Mutating a nanobody against a Pseudomonas PqqD family chaperone

The target was a lasso peptide biosynthesis PqqD family chaperone from Pseudomonas, or possibly one domain of it: MSEITLSTHLSRVPDLIATEMDGDLVMMSIEKGQYFGIGGIGSRVWTLLETPMSIADLARIILQEYEVDEVTCQADLLTFAQDLLDHGVVRAS

The starting binder was a nanobody of 113 residues: QVQLQESGGGLVQAGGSLRLSCAASGNISTSDESGWYRQAPGKEREFVAAIRALDLMYYADSVKGRFTISRDNAKNTVYLQMNSLKPEDTAVYYCASGNNRYWGQGTQVTVSS

Co-folded model of the target and the binder:
């Protein structure tokens, strides 16, 4: 029942431990002890989420800043958002 | 039907670097997971690294900080940059894509001390 759509808003979970490496790379240590990185367009999305934002608004900004196909961008953002939710690093509303 | 072909393996001294490539014969959705696994003789195949939508990347603890996964979507190719190689990294490295639906035949990496 928690299906993510373009109208879903994302916000960072507070008190996350994250380290930026090599400019465009975000390295995170999460409560479960998992290690992962965020690069490329995903790192820009993470930066935008310093302020809560809908997936539609994230897509709009990414489409303005990068040469990417709109349908692919939206699909990738939805998958990316779900991955971040599953890792407990963002909240949806 | 997508076919995956690994390349870039070989013999290298400890502390050295190698870059593996995995070329796909067709398009792989950027939303699907692509990644690398490895298998040393007498051991089970183990996860090395994966890349998902918007370049969300995962690494096994044994390789973090030394290996970097990346991709070039225009070339339908996924890369594994391996730095600070150790003899324990010796294995056949397999590329997987399409959420592990497609697998390559593997490329040998041998790290000598």
């Amino acid at each position: 029942m928690s299906e993510i759509t373009l109208s879903t808003h994302l916000s960072r979970v507070p008190d996350l431990i994250a380290t930026e490496m090599d400019g465009d790379l975000v390295m995170m240590s999460i409560e479960k002890g998992q290690y992962f990185g965020i690069g490329g367009i995903g790192s820009r999305v993470w930066t935008l989420l310093e302020t809560p934002m809908s997936i539609a608004d994230l897509a709009r900004i990414i489409l303005q800043e990068y040469e990417v196909d709109e349908v692919t961008c939206q699909a990738d953002l939805l998958t990316f958002a779900q991955d971040l939710l599953d890792h407990g690093v963002v909240r949806a509303s | 039907q997508v076919q995956l072909q690994e390349s870039g393996g070989g013999l290298v001294q400890a502390g050295g670097s190698l870059r593996l490539s995995c070329a796909a014969s067709g398009n792989i959705s950027t939303s699907d997971e692509s990644g690398w696994y490895r298998q040393a003789p007498g051991k089970e195949r183990e996860f090395v690294a994966a890349i998902r939508a918007l370049d969300l990347m995962y690494y096994a603890d044994s390789v973090k900080g030394r290996f970097t996964i990346s991709r070039d979507n225009a070339k339908n190719t996924v890369y594994l940059q391996m730095n600070s190689l150790k003899p324990e990294d010796t294995a056949v490295y397999y590329c997987a894509s399409g959420n592990n639906r497609y697998w390559g035949q593997g490329t040998q990496v041998t790290v000598s001390s």

The site combined a strand of the target, around Y35 to I38, with a glycine-rich loop and a helical surface bearing I41, D76, L77, F80, D83 and H87. The nanobody laid CDR2 along the strand and against the helices, while CDR1 reached target D76. Residues are numbered sequentially along each chain, with no antibody numbering scheme. All structures and binding effects here are computed predictions, and none is an experimental finding. Each mutant was built on the baseline, meaning the best design up to that point, and compared with it.

1. The first mutant combined D55E and M57A in CDR2. D55 had rested against target G39 with a backbone hydrogen bond, and M57 had covered target G37 and I38 while pairing its backbone with G37. With both mutations made, recognition of the target was predicted to deteriorate, and the starting design remained the baseline. E55 lost the bond and only grazed target G37 and G39, while A57 kept its backbone bond and nothing else. Either loss could have loosened CDR2 along the strand.

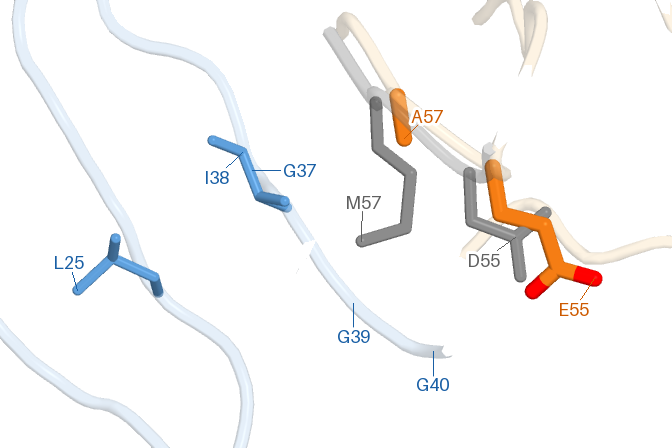
M57A and D55E near target G37, I38 and G39, with old side chains in gray, new ones in orange and target residues in blue. Dashes in these pictures mark polar contacts in a single prediction; some don't hold up in repeat predictions, and the text doesn't count them.

2. S31R in CDR1 was paired with M57F. S31 had hydrogen-bonded to target D76 through both backbone and side chain, and M57 had lain over target G37 and I38. Here the mutations raised predicted binding, and both entered the baseline. R31 gave up the hydrogen bonds and leaned on target A75, D76 and T79. F57 kept the methionine's contacts and also reached target D24. In the framework, binder F47 met target Q34 and binder D61 made a backbone bond with target G33, although binder L56 left target I38. A flat ring plausibly suits the exposed backbone at a glycine, but this pair alone could not assign the credit.

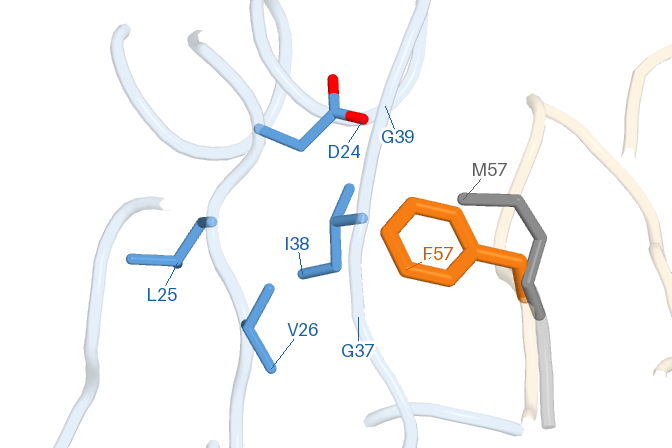
M57F beside target D24, G37 and I38.

3. D55E was tried with L56F. D55 had been bonded to the backbone of target G39, and L56 had sat against target F36 and F80. Carrying these mutations, the binder was predicted to bind worse than the baseline, which stayed as it was. E55 held the G39 bond this time and added one to the backbone of target G40, and F56 extended to target D83, L84 and H87. However, binder Y58 lost H87 and moved to target Q34, which binder F47 no longer touched. The new contacts may not have paid for that rearrangement, and either mutation could have caused it.

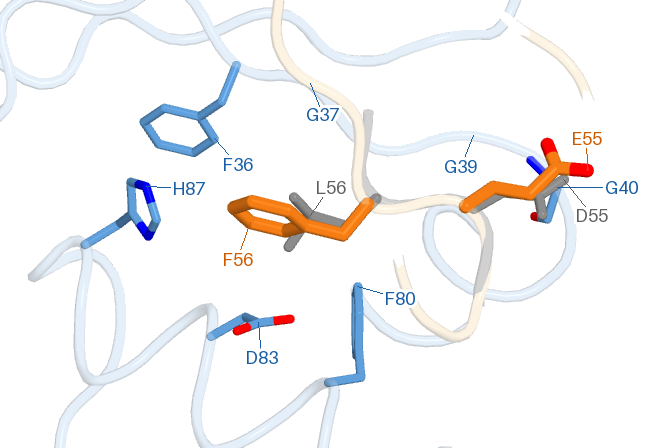
L56F and D55E with target F36, G39, G40, F80, D83 and H87.

4. L54K and F57Y came next. L54 had nestled among target I41, D76, L77 and F80, with a backbone bond to G42, and F57 had covered target D24, G37 and I38. The takeaway for this pair was that predicted binding deteriorated sharply, so neither was kept. The mutant could not be placed on the target with any confidence, leaving no contacts to interpret. Putting a charged lysine in a largely hydrophobic pocket seemed the likelier problem on chemical grounds, but the tyrosine was not tested separately.

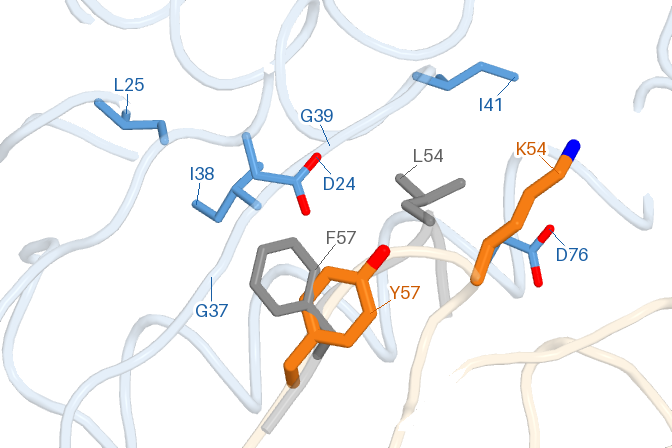
F57Y and L54K with target D24, G37, I38, I41 and D76.

5. R31A trimmed the arginine that had leaned on target A75, D76 and T79. Under this mutation, predicted affinity for the target went up, and A31 joined F57 in the baseline. The backbone of residue 31 regained its hydrogen bond to target D76, while binder F57 picked up target F36 and binder Y58 picked up target I30. A small side chain probably let CDR1 settle against the helix. The result also suggested that the earlier gain had come from F57 rather than from the arginine.

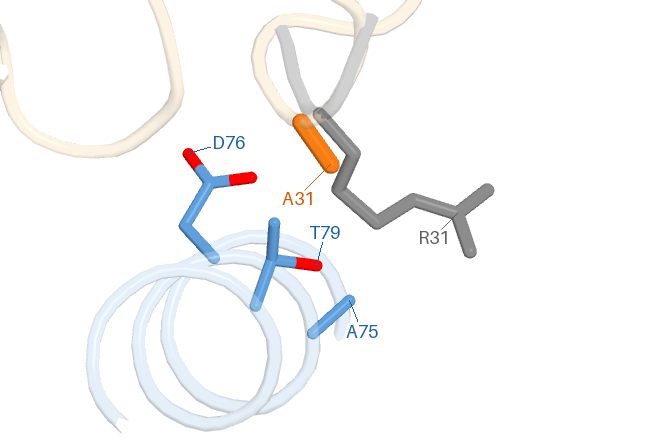
R31A facing target A75, D76 and T79.

6. D55M replaced the aspartate that lay against target G39 and bonded to its backbone. Given this mutation, modelled binding dropped steeply, and the baseline was retained. No reliable arrangement of the complex emerged, so there were no contacts to explain the drop. One possibility is that a long, nonpolar side chain suited this turn of CDR2 poorly, since short polar residues often help a turn hold its shape.

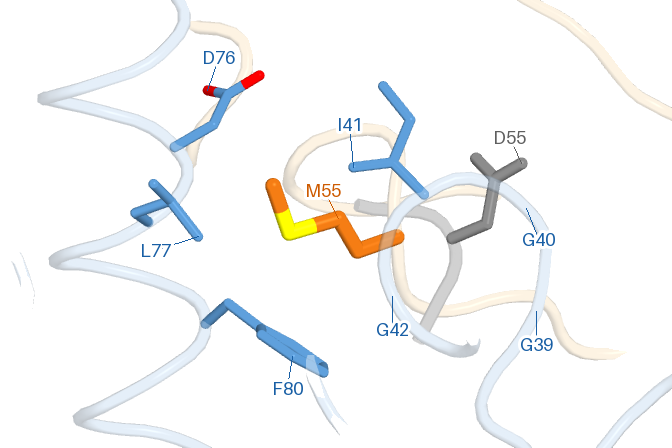
D55M shown with target G39, G40, I41 and G42.

7. R52K changed the CDR2 arginine that both lay against target D83 and formed a salt bridge with it. With lysine in its place, recognition of the target was expected to deteriorate, and R52 stayed. K52 preserved the salt bridge but lost the close packing, and binder L56 now touched D83. Charge alone was apparently not enough, perhaps because the broad guanidinium group meets a carboxylate more fully than a lysine amine can.

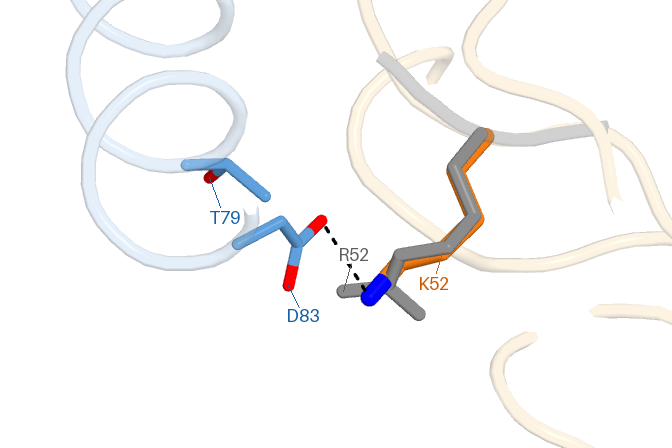
R52K next to target T79 and D83.

8. F57N exchanged the ring that spanned target D24, F36, G37 and I38 for a small amide. Here the mutation lowered computed binding by a wide margin and was discarded. N57 kept the backbone pairing with target G37 and added a side-chain hydrogen bond to that same backbone, but touched none of the other residues. Binder F47, Y58 and Y59 also lost their packing against target Q34, I30 and Y35, respectively. An extra hydrogen bond seemed a poor substitute for broad nonpolar coverage.

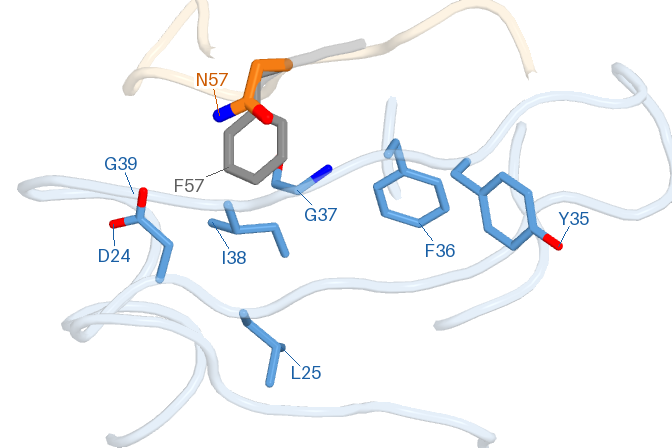
F57N over target D24, F36, G37 and I38.

9. T30S was combined with F57M, a return to the starting methionine. T30 had hydrogen-bonded to target D76, and F57 had spread from target D24 across F36, G37 and I38. Carrying both mutations, the binder was predicted to bind far worse than the baseline, and neither was adopted. S30 kept the D76 bond, whereas M57 reached only G37 and I38. Binder L56 gained target I38 and D83, but binder F47 and D61 left target Q34, and binder Y58 left target I30. The contacts pointed toward the missing ring as the cause, though two things had changed at once.

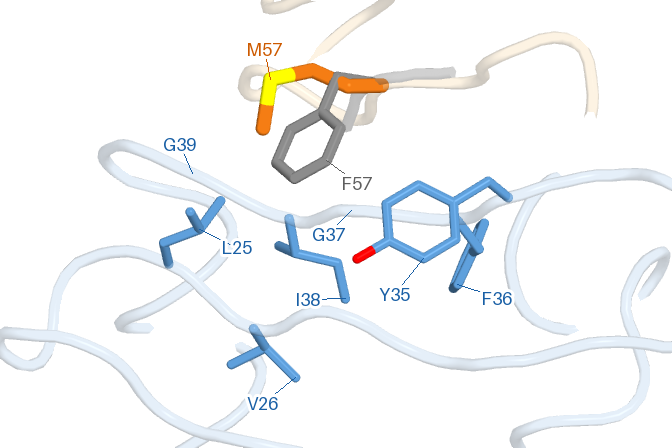
F57M with target F36, G37 and I38.

10. T30S was then made alone, removing a methyl group from the threonine bonded to target D76. The takeaway was that predicted binding held about steady, and the baseline kept T30. S30 made the same hydrogen bond, and the only other change was that binder L56 touched target D83. The methyl therefore looked dispensable, which placed the previous mutant's large loss mainly on F57M.

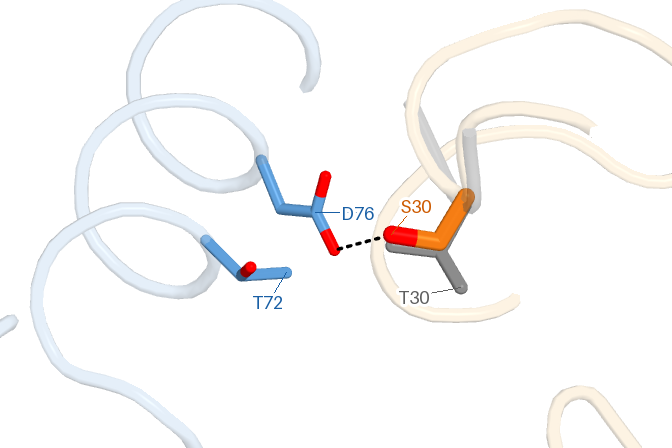
T30S beside target T72 and D76.

11. Y58W and Y59S altered adjacent tyrosines of CDR2. Y58 had contacted target I30, F36 and H87, with a hydrogen bond to the histidine, and Y59 had lain against target Y35 and paired with its backbone. Under these mutations, modelled affinity went down a long way, so both tyrosines stayed. W58 merely brushed target Y35 and F36, and S59 made no lasting contact. Binder F47 and D61 lost target Q34, and binder F57 lost target F36. This end of the interface seemed to have peeled away, whether from the bulk of the tryptophan, the smallness of the serine or both.

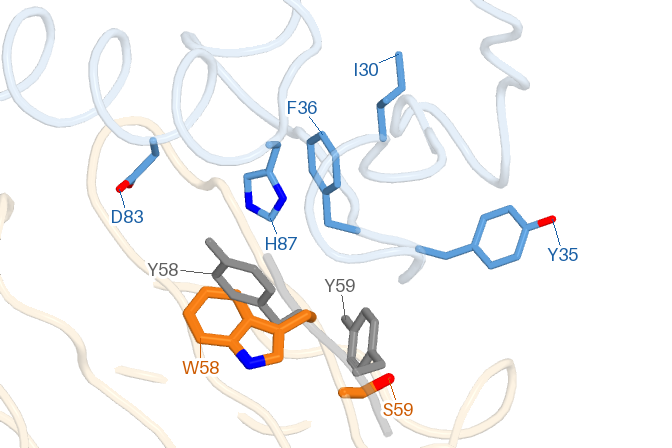
Y58W and Y59S near target I30, Y35, F36 and H87.

12. L56Q was paired with Y59L. L56 had sat against target F36 and F80, and Y59 had engaged target Y35 through both ring and backbone. Given this pair, predicted binding dropped heavily, and the baseline was unchanged. Q56 still touched both phenylalanines and added a hydrogen bond to target D83, while L59 kept only the backbone bond. Binder D55 came away from target G39, and binder F57 from target D24. A polar amide against aromatic rings and the loss of the tyrosine's packing were both plausible costs.

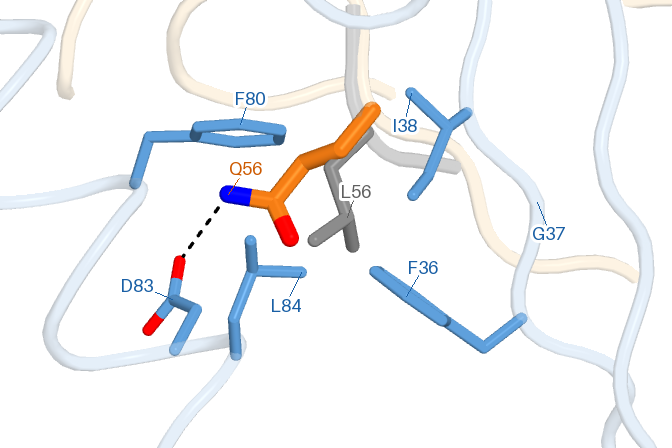
L56Q among target F36, F80 and D83.

13. L54Y enlarged the leucine lodged among target I41, D76, L77 and F80. With this mutation made, recognition of the target was predicted to deteriorate greatly, and L54 was retained. Y54 kept those contacts and the backbone bond to target G42, also pressed against G42 and V45, and hydrogen-bonded to the backbone of target C73. The contacts did not explain the loss. The pocket may have accepted the larger ring and its hydroxyl only with strain.

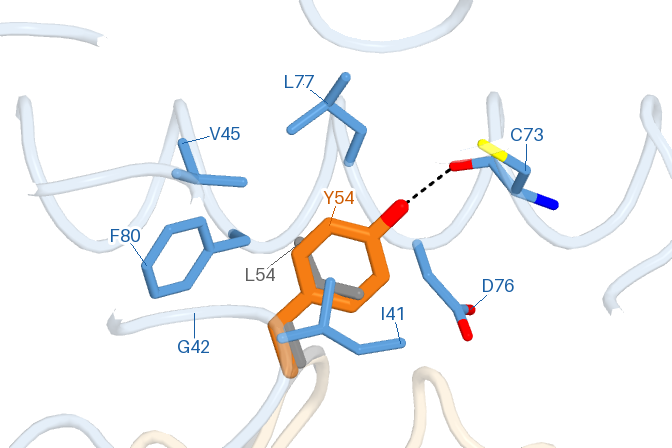
L54Y surrounded by target I41, G42, V45, C73, L77 and F80.

14. L56S and Y58L shrank two CDR2 side chains. L56 had touched target F36 and F80, and Y58 had bridged target I30, F36 and H87. Here the mutations lowered expected binding substantially, and neither was carried forward. S56 stayed near both phenylalanines, but L58 lay along target Q34, Y35 and F36, abandoning I30 and the bond to H87. Binder A53 and L54 made new contact with target F80 and G42, yet the backbone bonds from binder L54 and D55 to target G42 and G39 disappeared. The loop had probably shifted as it lost bulk, though the share of each mutation was unclear.

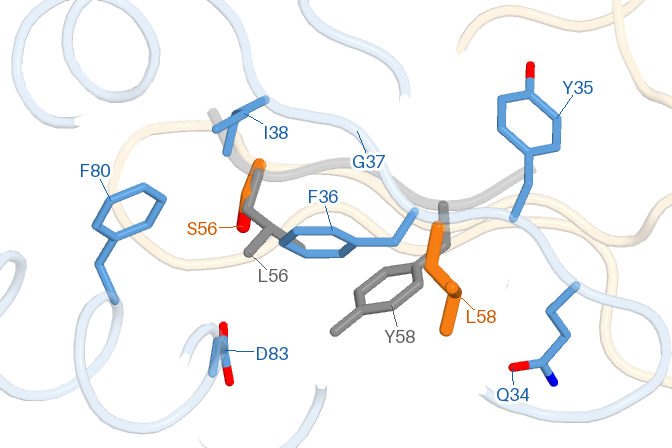
L56S and Y58L with target Q34, Y35, F36 and F80.

15. D55S removed the charge from the residue bonded to the backbone of target G39. Carrying this mutation, the binder was predicted to bind much like the baseline, which kept D55. S55 reproduced both the backbone bond and the contact with G39. Set beside the methionine mutant and the pairs containing glutamate, this suggested that a short polar side chain mattered here more than a negative charge.

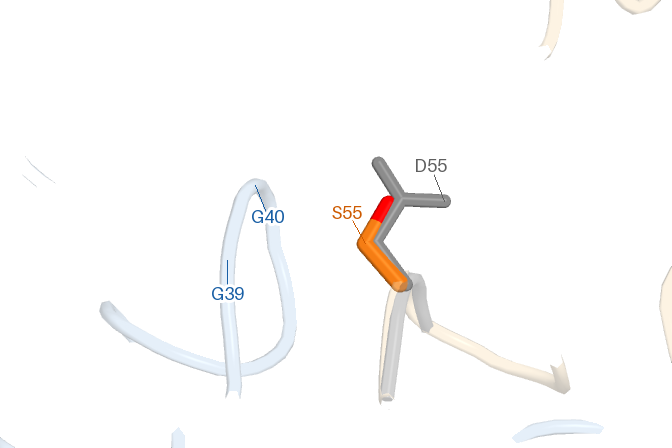
D55S beside target G39 and G40.

16. T30I replaced the threonine whose hydroxyl bonded to target D76 with a purely nonpolar branched residue. The takeaway was that computed binding deteriorated severely, and T30 stayed. The isoleucine found no persistent partner, and binder A31 lost its own bond to D76. Further off, binder F57 lost target D24 and F36, while binder L56 gained target I38 and D83. Since serine had been tolerated, the hydroxyl was probably what held CDR1 to the helix.

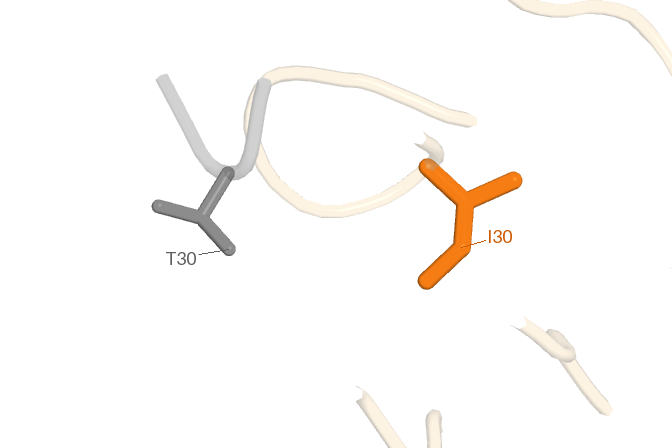
T30I, with the old binder laid onto the new pose and no target residue close enough to be drawn.

17. F57V put a short branched side chain in place of the ring covering target D24, F36, G37 and I38. Under this mutation, predicted affinity went down markedly, and F57 was kept. V57 retained only its contact and backbone bond with G37. Binder L56 gained target I38 and D83, but binder Y58 lost target I30 and binder D61 lost target Q34. With methionine also falling short, hydrophobicity alone seemed insufficient, and the breadth of the ring was the likely advantage.

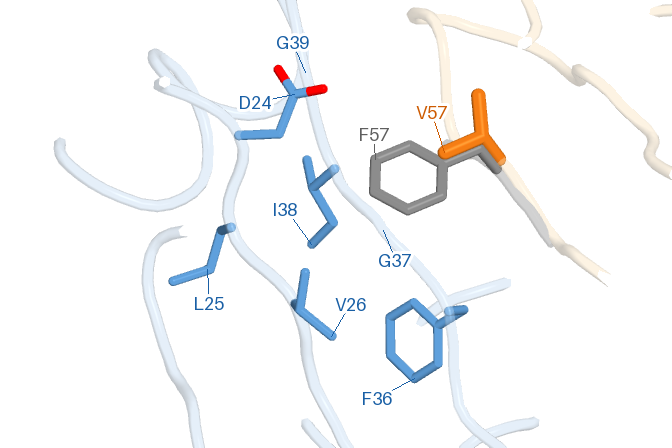
F57V over target D24, F36, G37 and I38.

18. T30K was combined with L56F. T30 had been bonded to target D76, and L56 had rested against target F36 and F80. Given these mutations, modelled binding dropped a great deal, leaving the baseline in place. Despite its complementary charge, K30 made no stable contact with the target, and binder A31 lost D76 too. F56 again extended to target D83, L84 and H87, while binder F47 and Y58 lost target Q34 and I30. The release of CDR1 resembled that seen with T30I and may have accounted for much of the loss, although L56F could have contributed.

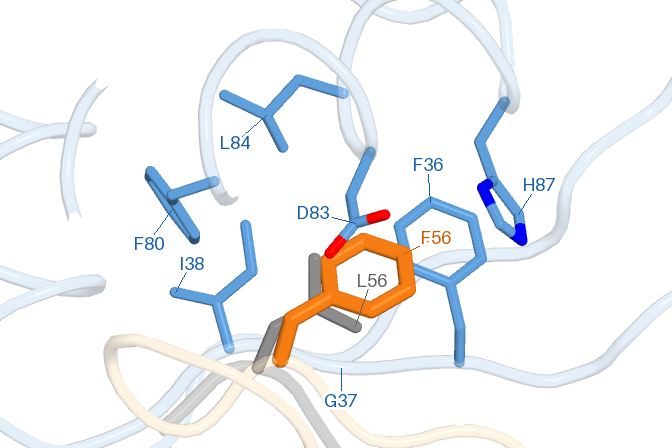
L56F with target F36, F80, D83, L84 and H87.

19. T30S was paired with A31Y. Both original residues had hydrogen-bonded to target D76, T30 through its side chain and A31 through its backbone. With these mutations made, recognition of the target was predicted to deteriorate sharply, and neither was kept. Both bonds survived, and Y31 lay against target A75, D76 and T79, but binder F57 lost target F36 and binder D61 lost target Q34. Because T30S alone had been neutral, the tyrosine was the probable cause. Like the arginine before it, a bulky residue here may have tilted the nanobody at the expense of its contacts along the strand.

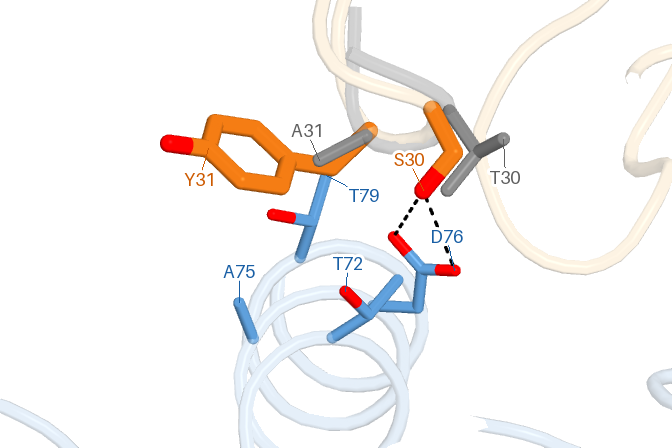
A31Y and T30S against target T72, A75, D76 and T79.

The best design overall was mutant 5, which differed from the start by S31A and M57F. It was predicted to bind far better than the starting nanobody, with a confidently modelled interface. Its sequence was: QVQLQESGGGLVQAGGSLRLSCAASGNISTADESGWYRQAPGKEREFVAAIRALDLFYYADSVKGRFTISRDNAKNTVYLQMNSLKPEDTAVYYCASGNNRYWGQGTQVTVSS

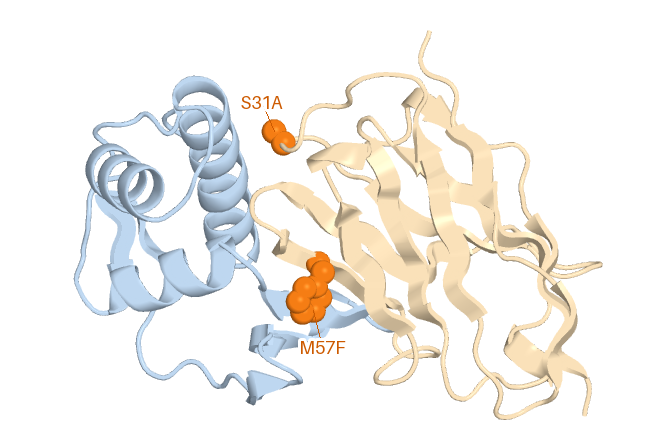
The whole final complex, with the target in pale blue, the binder in pale orange and the side chains that differ from the start as orange spheres.

For this target, the predictions favored a CDR2 that pairs its backbone with target Y35, G37, G39 and G42 and presents well-fitted side chains on either side. The clearest preference was for phenylalanine at binder position 57, spread over target D24, F36, G37 and I38, where methionine, valine and asparagine all fared far worse. Leucine at 54 suited the pocket formed by target I41, L77 and F80, arginine at 52 was preferred to lysine against target D83, and position 55 accepted a short polar residue, aspartate or serine. Binder L56 against target F36 and F80, Y58 against H87 and Y59 against Y35 also looked worth keeping, although they were only ever changed in double mutants.

In CDR1, the predictions favored a small hydroxyl-bearing residue at 30 and a small residue at 31, both bonded to target D76. They argued against bulk at 31, tyrosine at 54, long side chains at 55 and loss of the hydroxyl at 30. Added contacts were a poor guide on their own, since several mutants gained them locally and were still predicted to bind worse.